Q: What chemical problem does this site on the glutaredoxin domain-containing protein pose?

A: It mixes aromatic rings, charged side chains and exposed backbone across helices and loops. A binder has to cover the rings while giving the polar groups suitable partners. All structures and effects described here come from prediction and may not reflect real binding.

Q: The target sequence is: MLKLPIIKIYGANRCHKTQYYIHYFKSRNINFQFYDVEENEFYADELRNLYENRKLNFPTIVIGTKRLRNPKETEIGKELQKLTEK

The starting antibody Fv is: VH: QVQLVQSGAEVKKPGSSVKVSCKASGGSFSRHPISWVRQAPGQGLEWMGGILLIFDIVNYAQKFQGRVTITADESTSTAYMELSSLRSEDTAVYYCARDIEGDGPFSWSFEVWGQGTLVTVSS VL: AIRMTQSPSSVSASVGDRVTITCRASQGIEDYVAWYQQKPGRAPKLLISTANKLQSGVPSRFSGGGSGRGFTLTISSLQLEDFATYYCQQDYSVPLTFGQGTKVEIK

Predicted starting complex, target first:
């Protein structure tokens, strides 16, 4: 199956949970884009606008249309599996 | 249940090196970060660095960068911390520690601690 | 590195007292704070993770709170076994850092 996901990680380079998912996707050869919200206020505002309470929670991971706020690894696995089903 | 057992106390001369081992049992090894924390007599806790073997991630506190080497051996479930160019202020109890979380991302807070290894640096 | 500043450095208290220890981070760390208890000659014991999550086996008189930069550990009714040194720790970013400690002593 051809994967066409835009996977986005909103977080901070210095945040260890953000780094966990950066390495998680790299180790699986899954393409993603990392947006450091501490280095770029535009991304911080974008993340705040995703949620009614406007709180920043690192990491927030977007897989296709699904937004996962500070997810557990099993949650990520479920969403990835959905992308590989035929 | 996870247990961490450390190597025994050491007495070292200034300028030498020490290598402390931390053997884990009772759980998975390579998926959990293992950290090294030291405590000088009468002082607070100081994180030195840690290793997450599954991703080949090793991080060091800047204070110890260049003097500390942290490694791990999955086949023996053992982590190691080596501190070189020892000084008298390196006299401390050295702990290894990790979490017990069942699902990632795994925590860098420390639910399980080794018993501690006293390293004394004196002439 | 993120500095973690505890206050007070020490507190003298009696059994039954309510004790509150504060910890301030030099930068925002969301709720990524852990609290430890340490008795002399022993390894630290984790009490609280993620600012307010009580660890299994820790008495309910311990509670944690706060987010962002300001955090608290509260002992609602101090017991004899609670006389110890307490440390906060941020687990948000490397290097991980501890507060300098708060000694809770018998009055």
């Amino acid at each position: 199956m051809l994967k066409l996901p835009i996977i986005k990680i909103y977080g901070a380079n210095r945040c260890h949970k953000t780094q966990y998912y950066i390495h998680y996707f790299k180790s699986r050869n899954i393409n993603f884009q990392f947006y450091d919200v501490e280095e770029n206020e535009f991304y911080a505002d974008e993340l705040r606008n995703l949620y009614e309470n406007r709180k920043l929670n690192f990491p927030t991971i977007v897989i296709g249309t699904k937004r996962l706020r500070n997810p557990k690894e099993t949650e990520i696995g479920k969403e990835l599996q959905k992308l590989t089903e035929k | 249940q996870v247990q961490l057992v450390q190597s025994g106390a050491e007495v070292k001369k200034p300028g030498s090196s020490v290598k402390v081992s931390c053997k884990a049992s009772g759980g998975s090894f390579s998926r959990h970060p293992i950290s090294w924390v030291r405590q000088a007599p009468g002082q607070g806790l100081e994180w030195m660095g840690g290793i997450l073997l599954i991703f080949d991630i090793v991080n060091y506190a800047q204070k110890f960068q260049g003097r500390v080497t942290i490694t791990a051996d999955e086949s023996t479930s053992t982590a190691y911390m080596e501190l070189s160019s020892l000084r008298s202020e390196d006299t401390a109890v050295y702990y290894c520690a990790r979490d017990i979380e069942g699902d990632g991302p795994f925590s860098w807070s420390f639910e399980v601690w080794g018993q501690g290894t006293l390293v004394t640096v004196s002439s | 590195a993120i500095r973690m500043t505890q206050s007070p450095s020490s507190v003298s208290a009696s059994v039954g007292d309510r004790v509150t220890i504060t910890c301030r981070a030099s930068q925002g760390i969301e709720d990524y704070v852990a609290w430890y208890q340490q008795k002399p000659g022993r390894a630290p014991k984790l009490l609280i993770s993620t600012a307010n999550k009580l660890q299994s086996g820790v008495p309910s008189r311990f509670s944690g709170g706060g987010s962002g930069r300001g955090f608290t550990l509260t002992i609602s009714s101090l017991q004899l076994e609670d006389f110890a040194t307490y440390y906060c720790q941020q687990d948000y970013s490397v290097p991980l850092t501890f507060g300098q400690g708060t000694k809770v002593e018998i009055k």

How are residues named?

A: Numbering is sequential along each chain. HC and LC mark the binder's heavy and light chains; residues without a prefix belong to the target. Each mutant is built on and compared with the reference, the best design so far.

Q: Is predicted binding diminished in HC R31E/D103S?

A: Yes, sharply, and no reliable pose emerges. HC R31 in CDR-H1 forms a salt bridge with E73, which glutamate would turn into repulsion. HC D103 in CDR-H3 hydrogen-bonds to T74, and serine may be too short to do so. Either edit could be responsible.

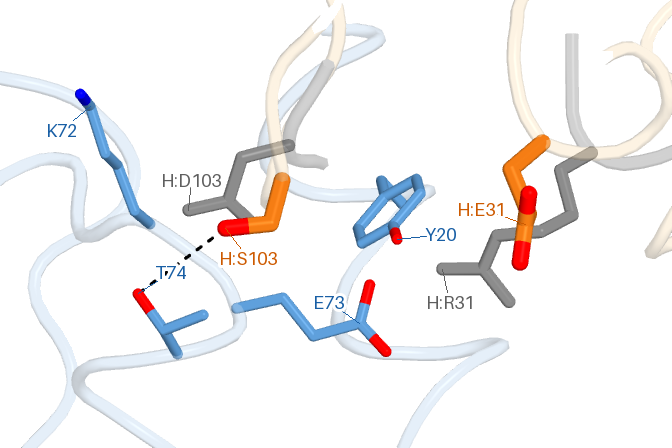
HC R31E/D103S near E73 and T74, with old side chains gray, new ones orange and target residues blue. Only one of the repeated predictions is pictured each time, with dashes for its possible hydrogen bonds; some don't hold up in repeat predictions, and the text doesn't count them.

Q: What happens to predicted binding with HC I57T/F106H and LC V94E?

A: It drops steeply, leaving the pose uncertain. In the reference, HC I57 rests on H23, HC F106 lies against Y20, and LC V94 grazes R14. All three become more polar, but the cause cannot be singled out.

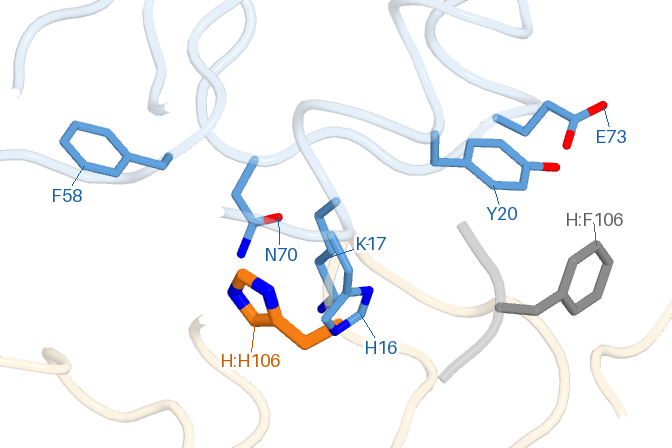
HC F106H overlaid on the earlier pose, near H16, K17 and Y20.

Q: Is HC F106L with LC Y32H expected to bind less well than the reference?

A: Yes, far less well, with no dependable pose. Leucine removes the ring against Y20. LC Y32 in CDR-L1 packs against K17 and hydrogen-bonds to the F58 backbone, a span that the shorter histidine may not cover.

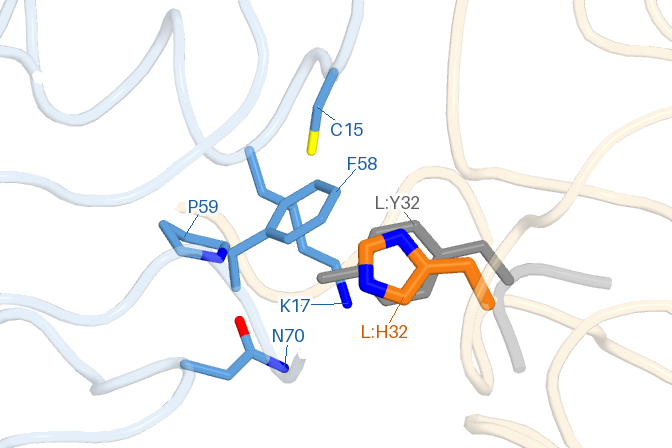
LC Y32H beside K17 and F58.

Q: Characterise the modelled outcome of HC F55I/I57L with LC Y32W.

A: Impaired binding, and an unresolved pose. HC F55 in CDR-H2 covers Y20, H23, Y24 and S27, a helical face that probably suits a broad ring better than isoleucine. Leucine reshapes the neighbouring H23 contact, while tryptophan lacks the hydroxyl of LC Y32.

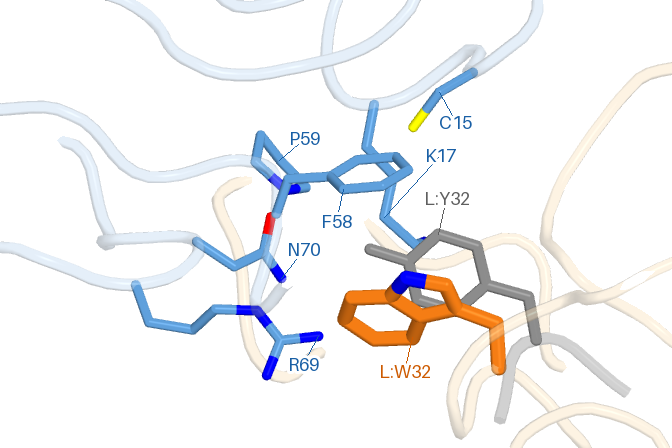
LC Y32W near K17, F58 and N70.

Q: Up, down or flat: what is predicted for HC E101M/P105M with LC D91S?

A: Down, and the binder docks differently. HC P105 originally nestles against K17, Y20 and Y21, and the LC D91 backbone bonds to H16. Now both methionines reach L80, and the LC S91 backbone bonds to R28. The new greasy contacts apparently do not make up for the old fit.

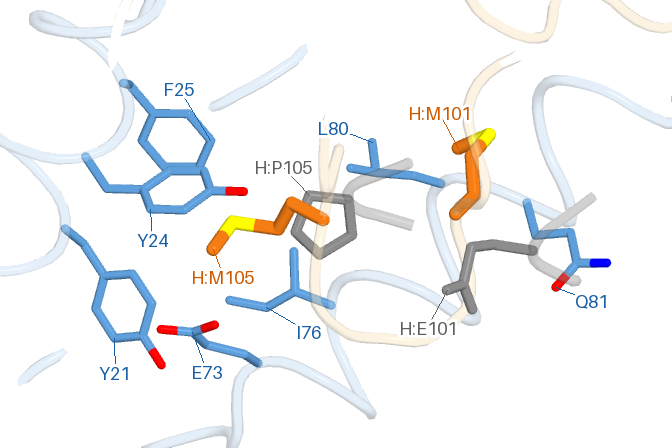
HC E101M/P105M near Y21, Y24 and L80, with the old binder overlaid on the new pose.

Q: Does HC I57T/F106P with LC E30Q diminish computed binding?

A: No, it is about the same, so the reference stays. Proline still packs against Y20, so a ring of the aromatic kind is not essential there. Glutamine keeps the bond to the F58 backbone and adds packing, while threonine lets go of H23. HC D103 gains contact with K72, but HC G104 loses its backbone bond to E73. Gains and losses may cancel.

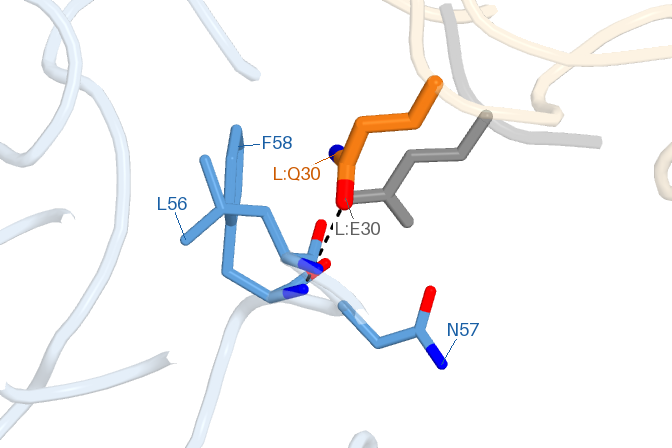
LC E30Q beside L56, N57 and F58.

Q: What happens to binding with HC I57T/F106H and LC E30L?

A: It likely goes up, and this becomes the reference. Leucine trades a backbone hydrogen bond for packing against F58, plausibly a good match for that ring. HC T57 only brushes H23, and HC H106 leaves Y20 to skim H16 and K17. LC D91 gains a salt bridge with K17, and the HC D103 and HC G104 changes recur. The same HC pair fares badly alongside LC V94E, so its effect seems to depend on the light chain.

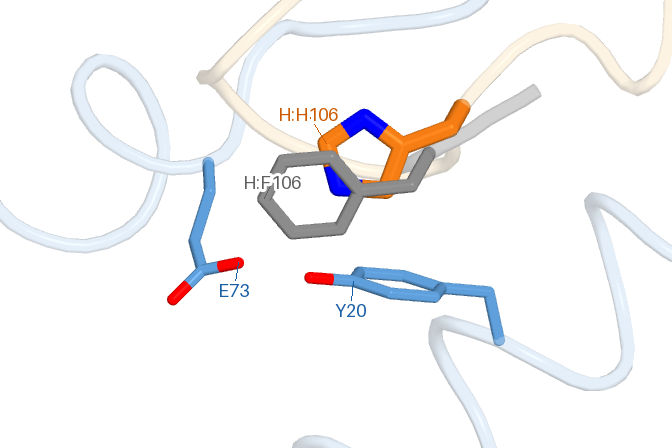
HC F106H with Y20 and E73.

Q: Is HC E101Y with LC Y92F/V94E predicted to bind less well than that reference?

A: No, it binds better in the model, and all three edits carry forward. LC F92 in CDR-L3 loses the hydroxyl bond to E38 but keeps its packing on R14, C15 and F58 and its backbone bond to H16. LC E94 now rests against H16, so this glutamate is not harmful in every setting. HC Y101 makes no stable contact. Elsewhere, HC D103 gains a backbone bond to E73 and HC H106 reaches P71, although HC R31 nears the like-charged R28.

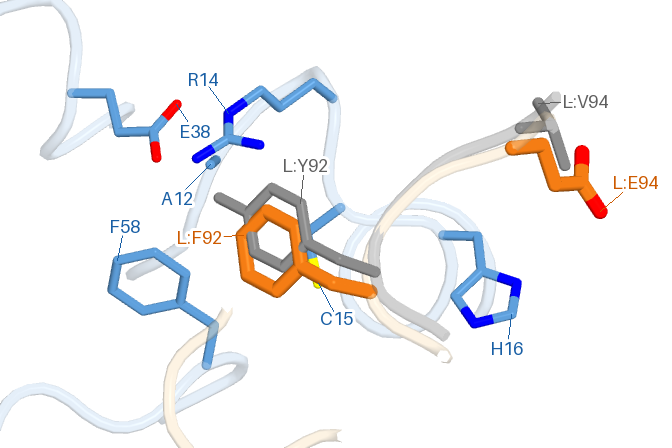
LC Y92F/V94E around R14, H16, E38 and F58.

Q: Characterise the predicted outcome of HC G104R with LC Y32W/F92N.

A: Severely impaired binding, without a trustworthy pose. HC G104 lies close to Y20, Y21 and E73, where arginine may not fit. Tryptophan cannot reproduce the hydroxyl of LC Y32, which now bonds to N70 as well as F58. Asparagine takes away the hydrophobic cover that LC F92 gives C15 and F58.

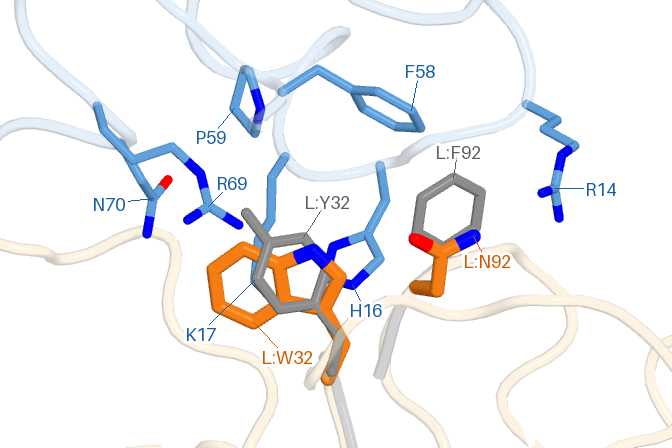
LC Y32W/F92N near R14, K17, F58 and N70.

Q: Up, down or flat for HC R31I with LC Y32K?

A: Far down in the prediction, with no settled pose. Isoleucine relieves the like-charge pairing with R28 but forfeits the E73 salt bridge. Lysine replaces the ring against K17 with a positive charge, which probably repels it.

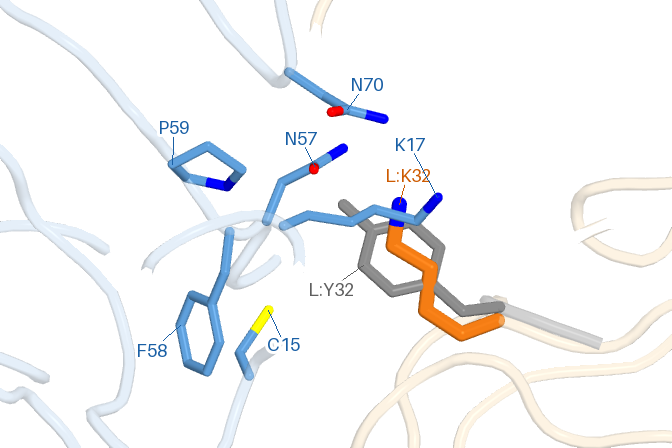
LC Y32K overlaid on the earlier pose, near K17, F58 and N70.

Q: Is modelled binding diminished in HC H106V with LC Q27R?

A: Yes, greatly. LC Q27 hydrogen-bonds to R14, whereas arginine presses like charge against it. HC V106 sits on Y20 instead of P71 and K72, and HC D103 loses its bonds to the E73 and T74 backbone. Both repulsion and a loosened CDR-H3 could contribute.

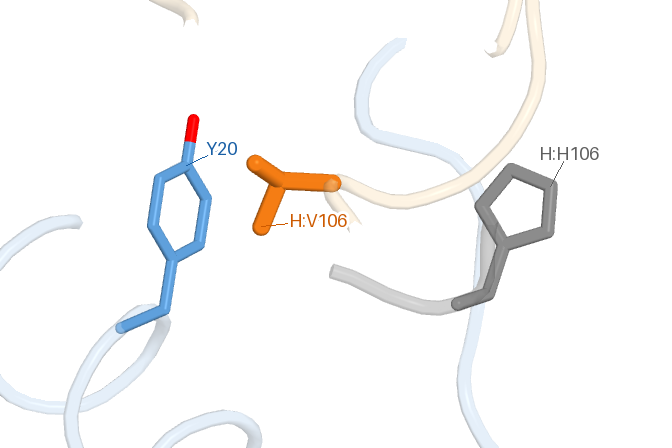
HC H106V beside Y20, with the old binder overlaid on the new pose.

Q: What happens to binding with HC F55L/D103K?

A: It likely falls a long way. Leucine keeps Y20 and H23 but misses Y24 and S27. Aspartate can accept hydrogen bonds from the backbone at E73 and T74; lysine's amine cannot, and it merely grazes N70 and K72. HC P105 also loses K17, and HC H106 loses P71.

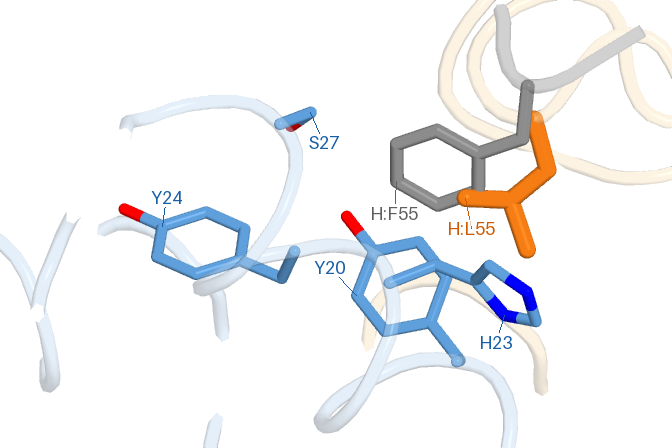
HC F55L facing Y20, H23, Y24 and S27.

Q: Is HC D103H with LC Y32T/E94Q expected to bind less well than the reference?

A: Yes, much less well, and in another pose. HC H103 has no lasting contact, LC T32 moves from K17 and N70 to R28, and LC Q94 leaves H16 to brush E73 and T74. Removing hydrogen-bonding anchors from both chains probably lets the binder shift.

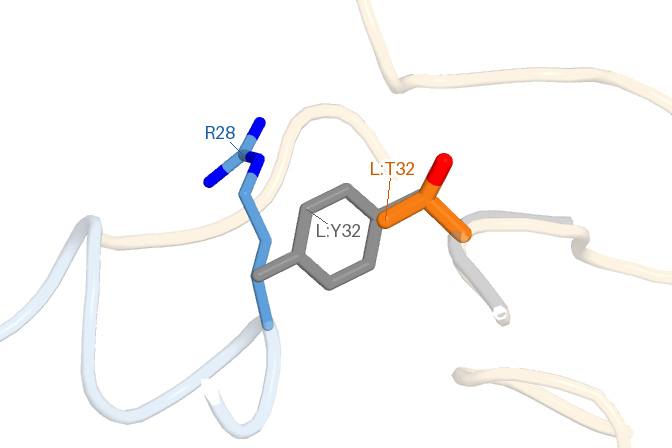
LC Y32T beside R28, with the old binder overlaid on the new pose.

Q: Characterise the computed outcome of HC T57Y with LC D91E/F92Y.

A: Heavily impaired binding, on a different surface. HC Y57 leaves H23 for G64 and T65, while LC Y92 meets K82 and E85. LC E91 gives up aspartate's bonds to H16 and K17. Since tyrosine at LC 92 fits the original site in earlier designs, the longer acid or the bulk at HC 57 is the likelier cause.

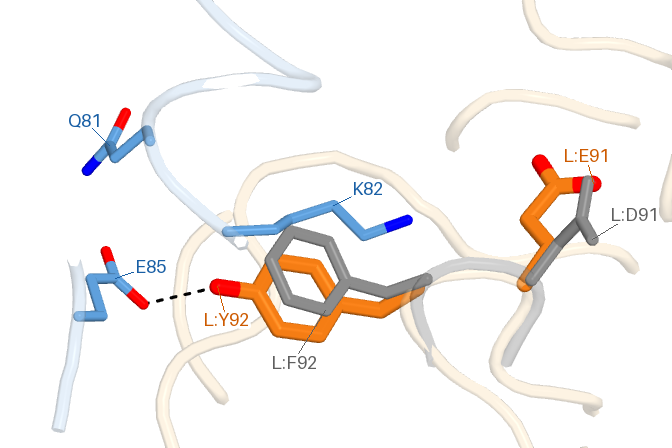
LC D91E/F92Y near K82 and E85, with the old binder overlaid on the new pose.

Q: Up, down or flat for LC Q27T/F92L?

A: Up in the prediction, making this the reference. Leucine keeps the packing on C15 and F58 and the backbone bond to H16, so an aliphatic side chain can serve here. Both edits loosen contact with R14: threonine loses the hydrogen bond, and leucine no longer packs there. The contacts do not explain the gain.

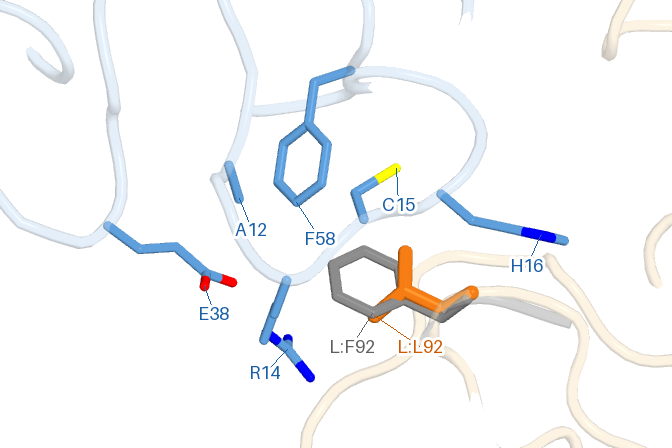
LC F92L among R14, C15, H16 and F58.

Q: Does HC T57Q/G104N diminish predicted binding?

A: Yes, by a lot. Glutamine only skims H23, where threonine packs. HC N104 drifts toward N70 and P71, its neighbour HC D103 loses bonds to the E73 and T74 backbone, and HC F55 loses S27. Glycine may allow a close approach or a turn that side chains disturb.

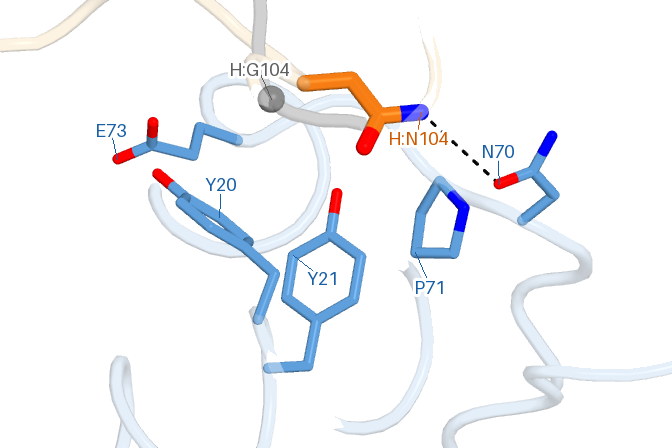
HC G104N near Y20, Y21, N70, P71 and E73.

Q: What happens to binding with HC G104I and LC L30I/S93I?

A: It likely drops sharply, and the pose is undetermined. Bulk again replaces HC G104. Isoleucine branches closer to the backbone than LC L30, perhaps spoiling the fit on N57 and F58, and it lacks the hydroxyl with which LC S93 can bond to the R14 backbone.

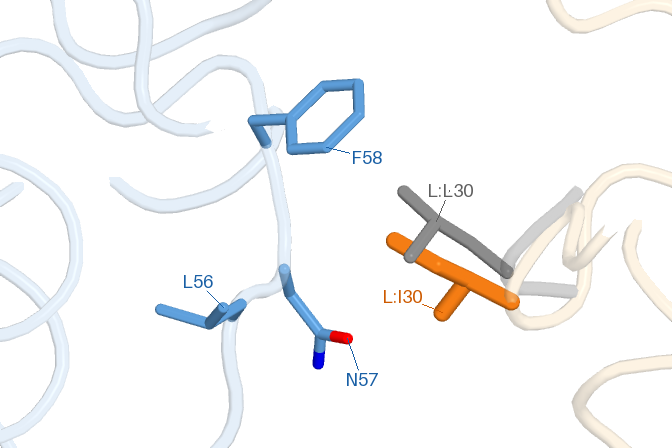
LC L30I overlaid on the earlier pose, beside L56, N57 and F58.

Q: Which design comes out best overall?

A: The one carrying HC I57T/E101Y/F106H and LC Q27T/E30L/Y92L/V94E. It is predicted to bind far better than the start, with a confidently modelled interface.

Its sequence is: VH: QVQLVQSGAEVKKPGSSVKVSCKASGGSFSRHPISWVRQAPGQGLEWMGGILLIFDTVNYAQKFQGRVTITADESTSTAYMELSSLRSEDTAVYYCARDIYGDGPHSWSFEVWGQGTLVTVSS VL: AIRMTQSPSSVSASVGDRVTITCRASTGILDYVAWYQQKPGRAPKLLISTANKLQSGVPSRFSGGGSGRGFTLTISSLQLEDFATYYCQQDLSEPLTFGQGTKVEIK

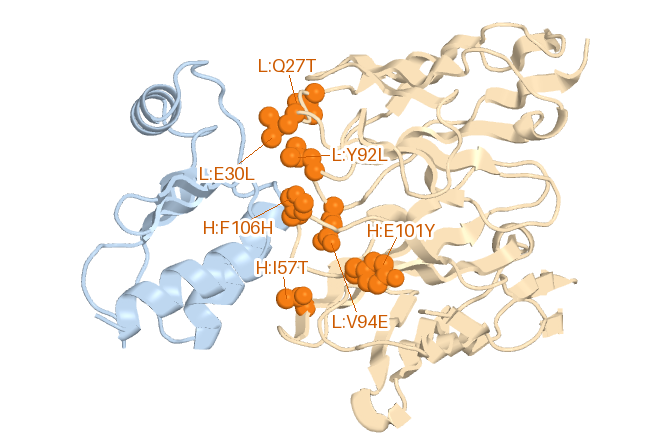
The final complex, with the target pale blue, the binder pale orange and changed side chains as orange spheres.

Q: What does this target want from a binder?

A: The predictions favor a broad ring at HC 55 over the Y20 to S27 helix, aspartate at HC 103 for the E73 and T74 backbone, then glycine and proline to fit beside Y20 and Y21. HC W108 covers H16, K17 and Y20, and HC H106 lies along N70 to K72.

On the light chain, they favor tyrosine at LC 32 for K17, N70 and the F58 backbone, aspartate at LC 91 for H16 and K17, and leucines at LC 30 and LC 92 against F58. LC S93 bonds to the R14 backbone, and LC E94 rests on H16.

They disfavor positive charge facing R14 or K17, side chains at HC 104, and replacing HC R31, HC D103 or LC Y32. Every mutant carries several edits, so these preferences are inferred from combinations.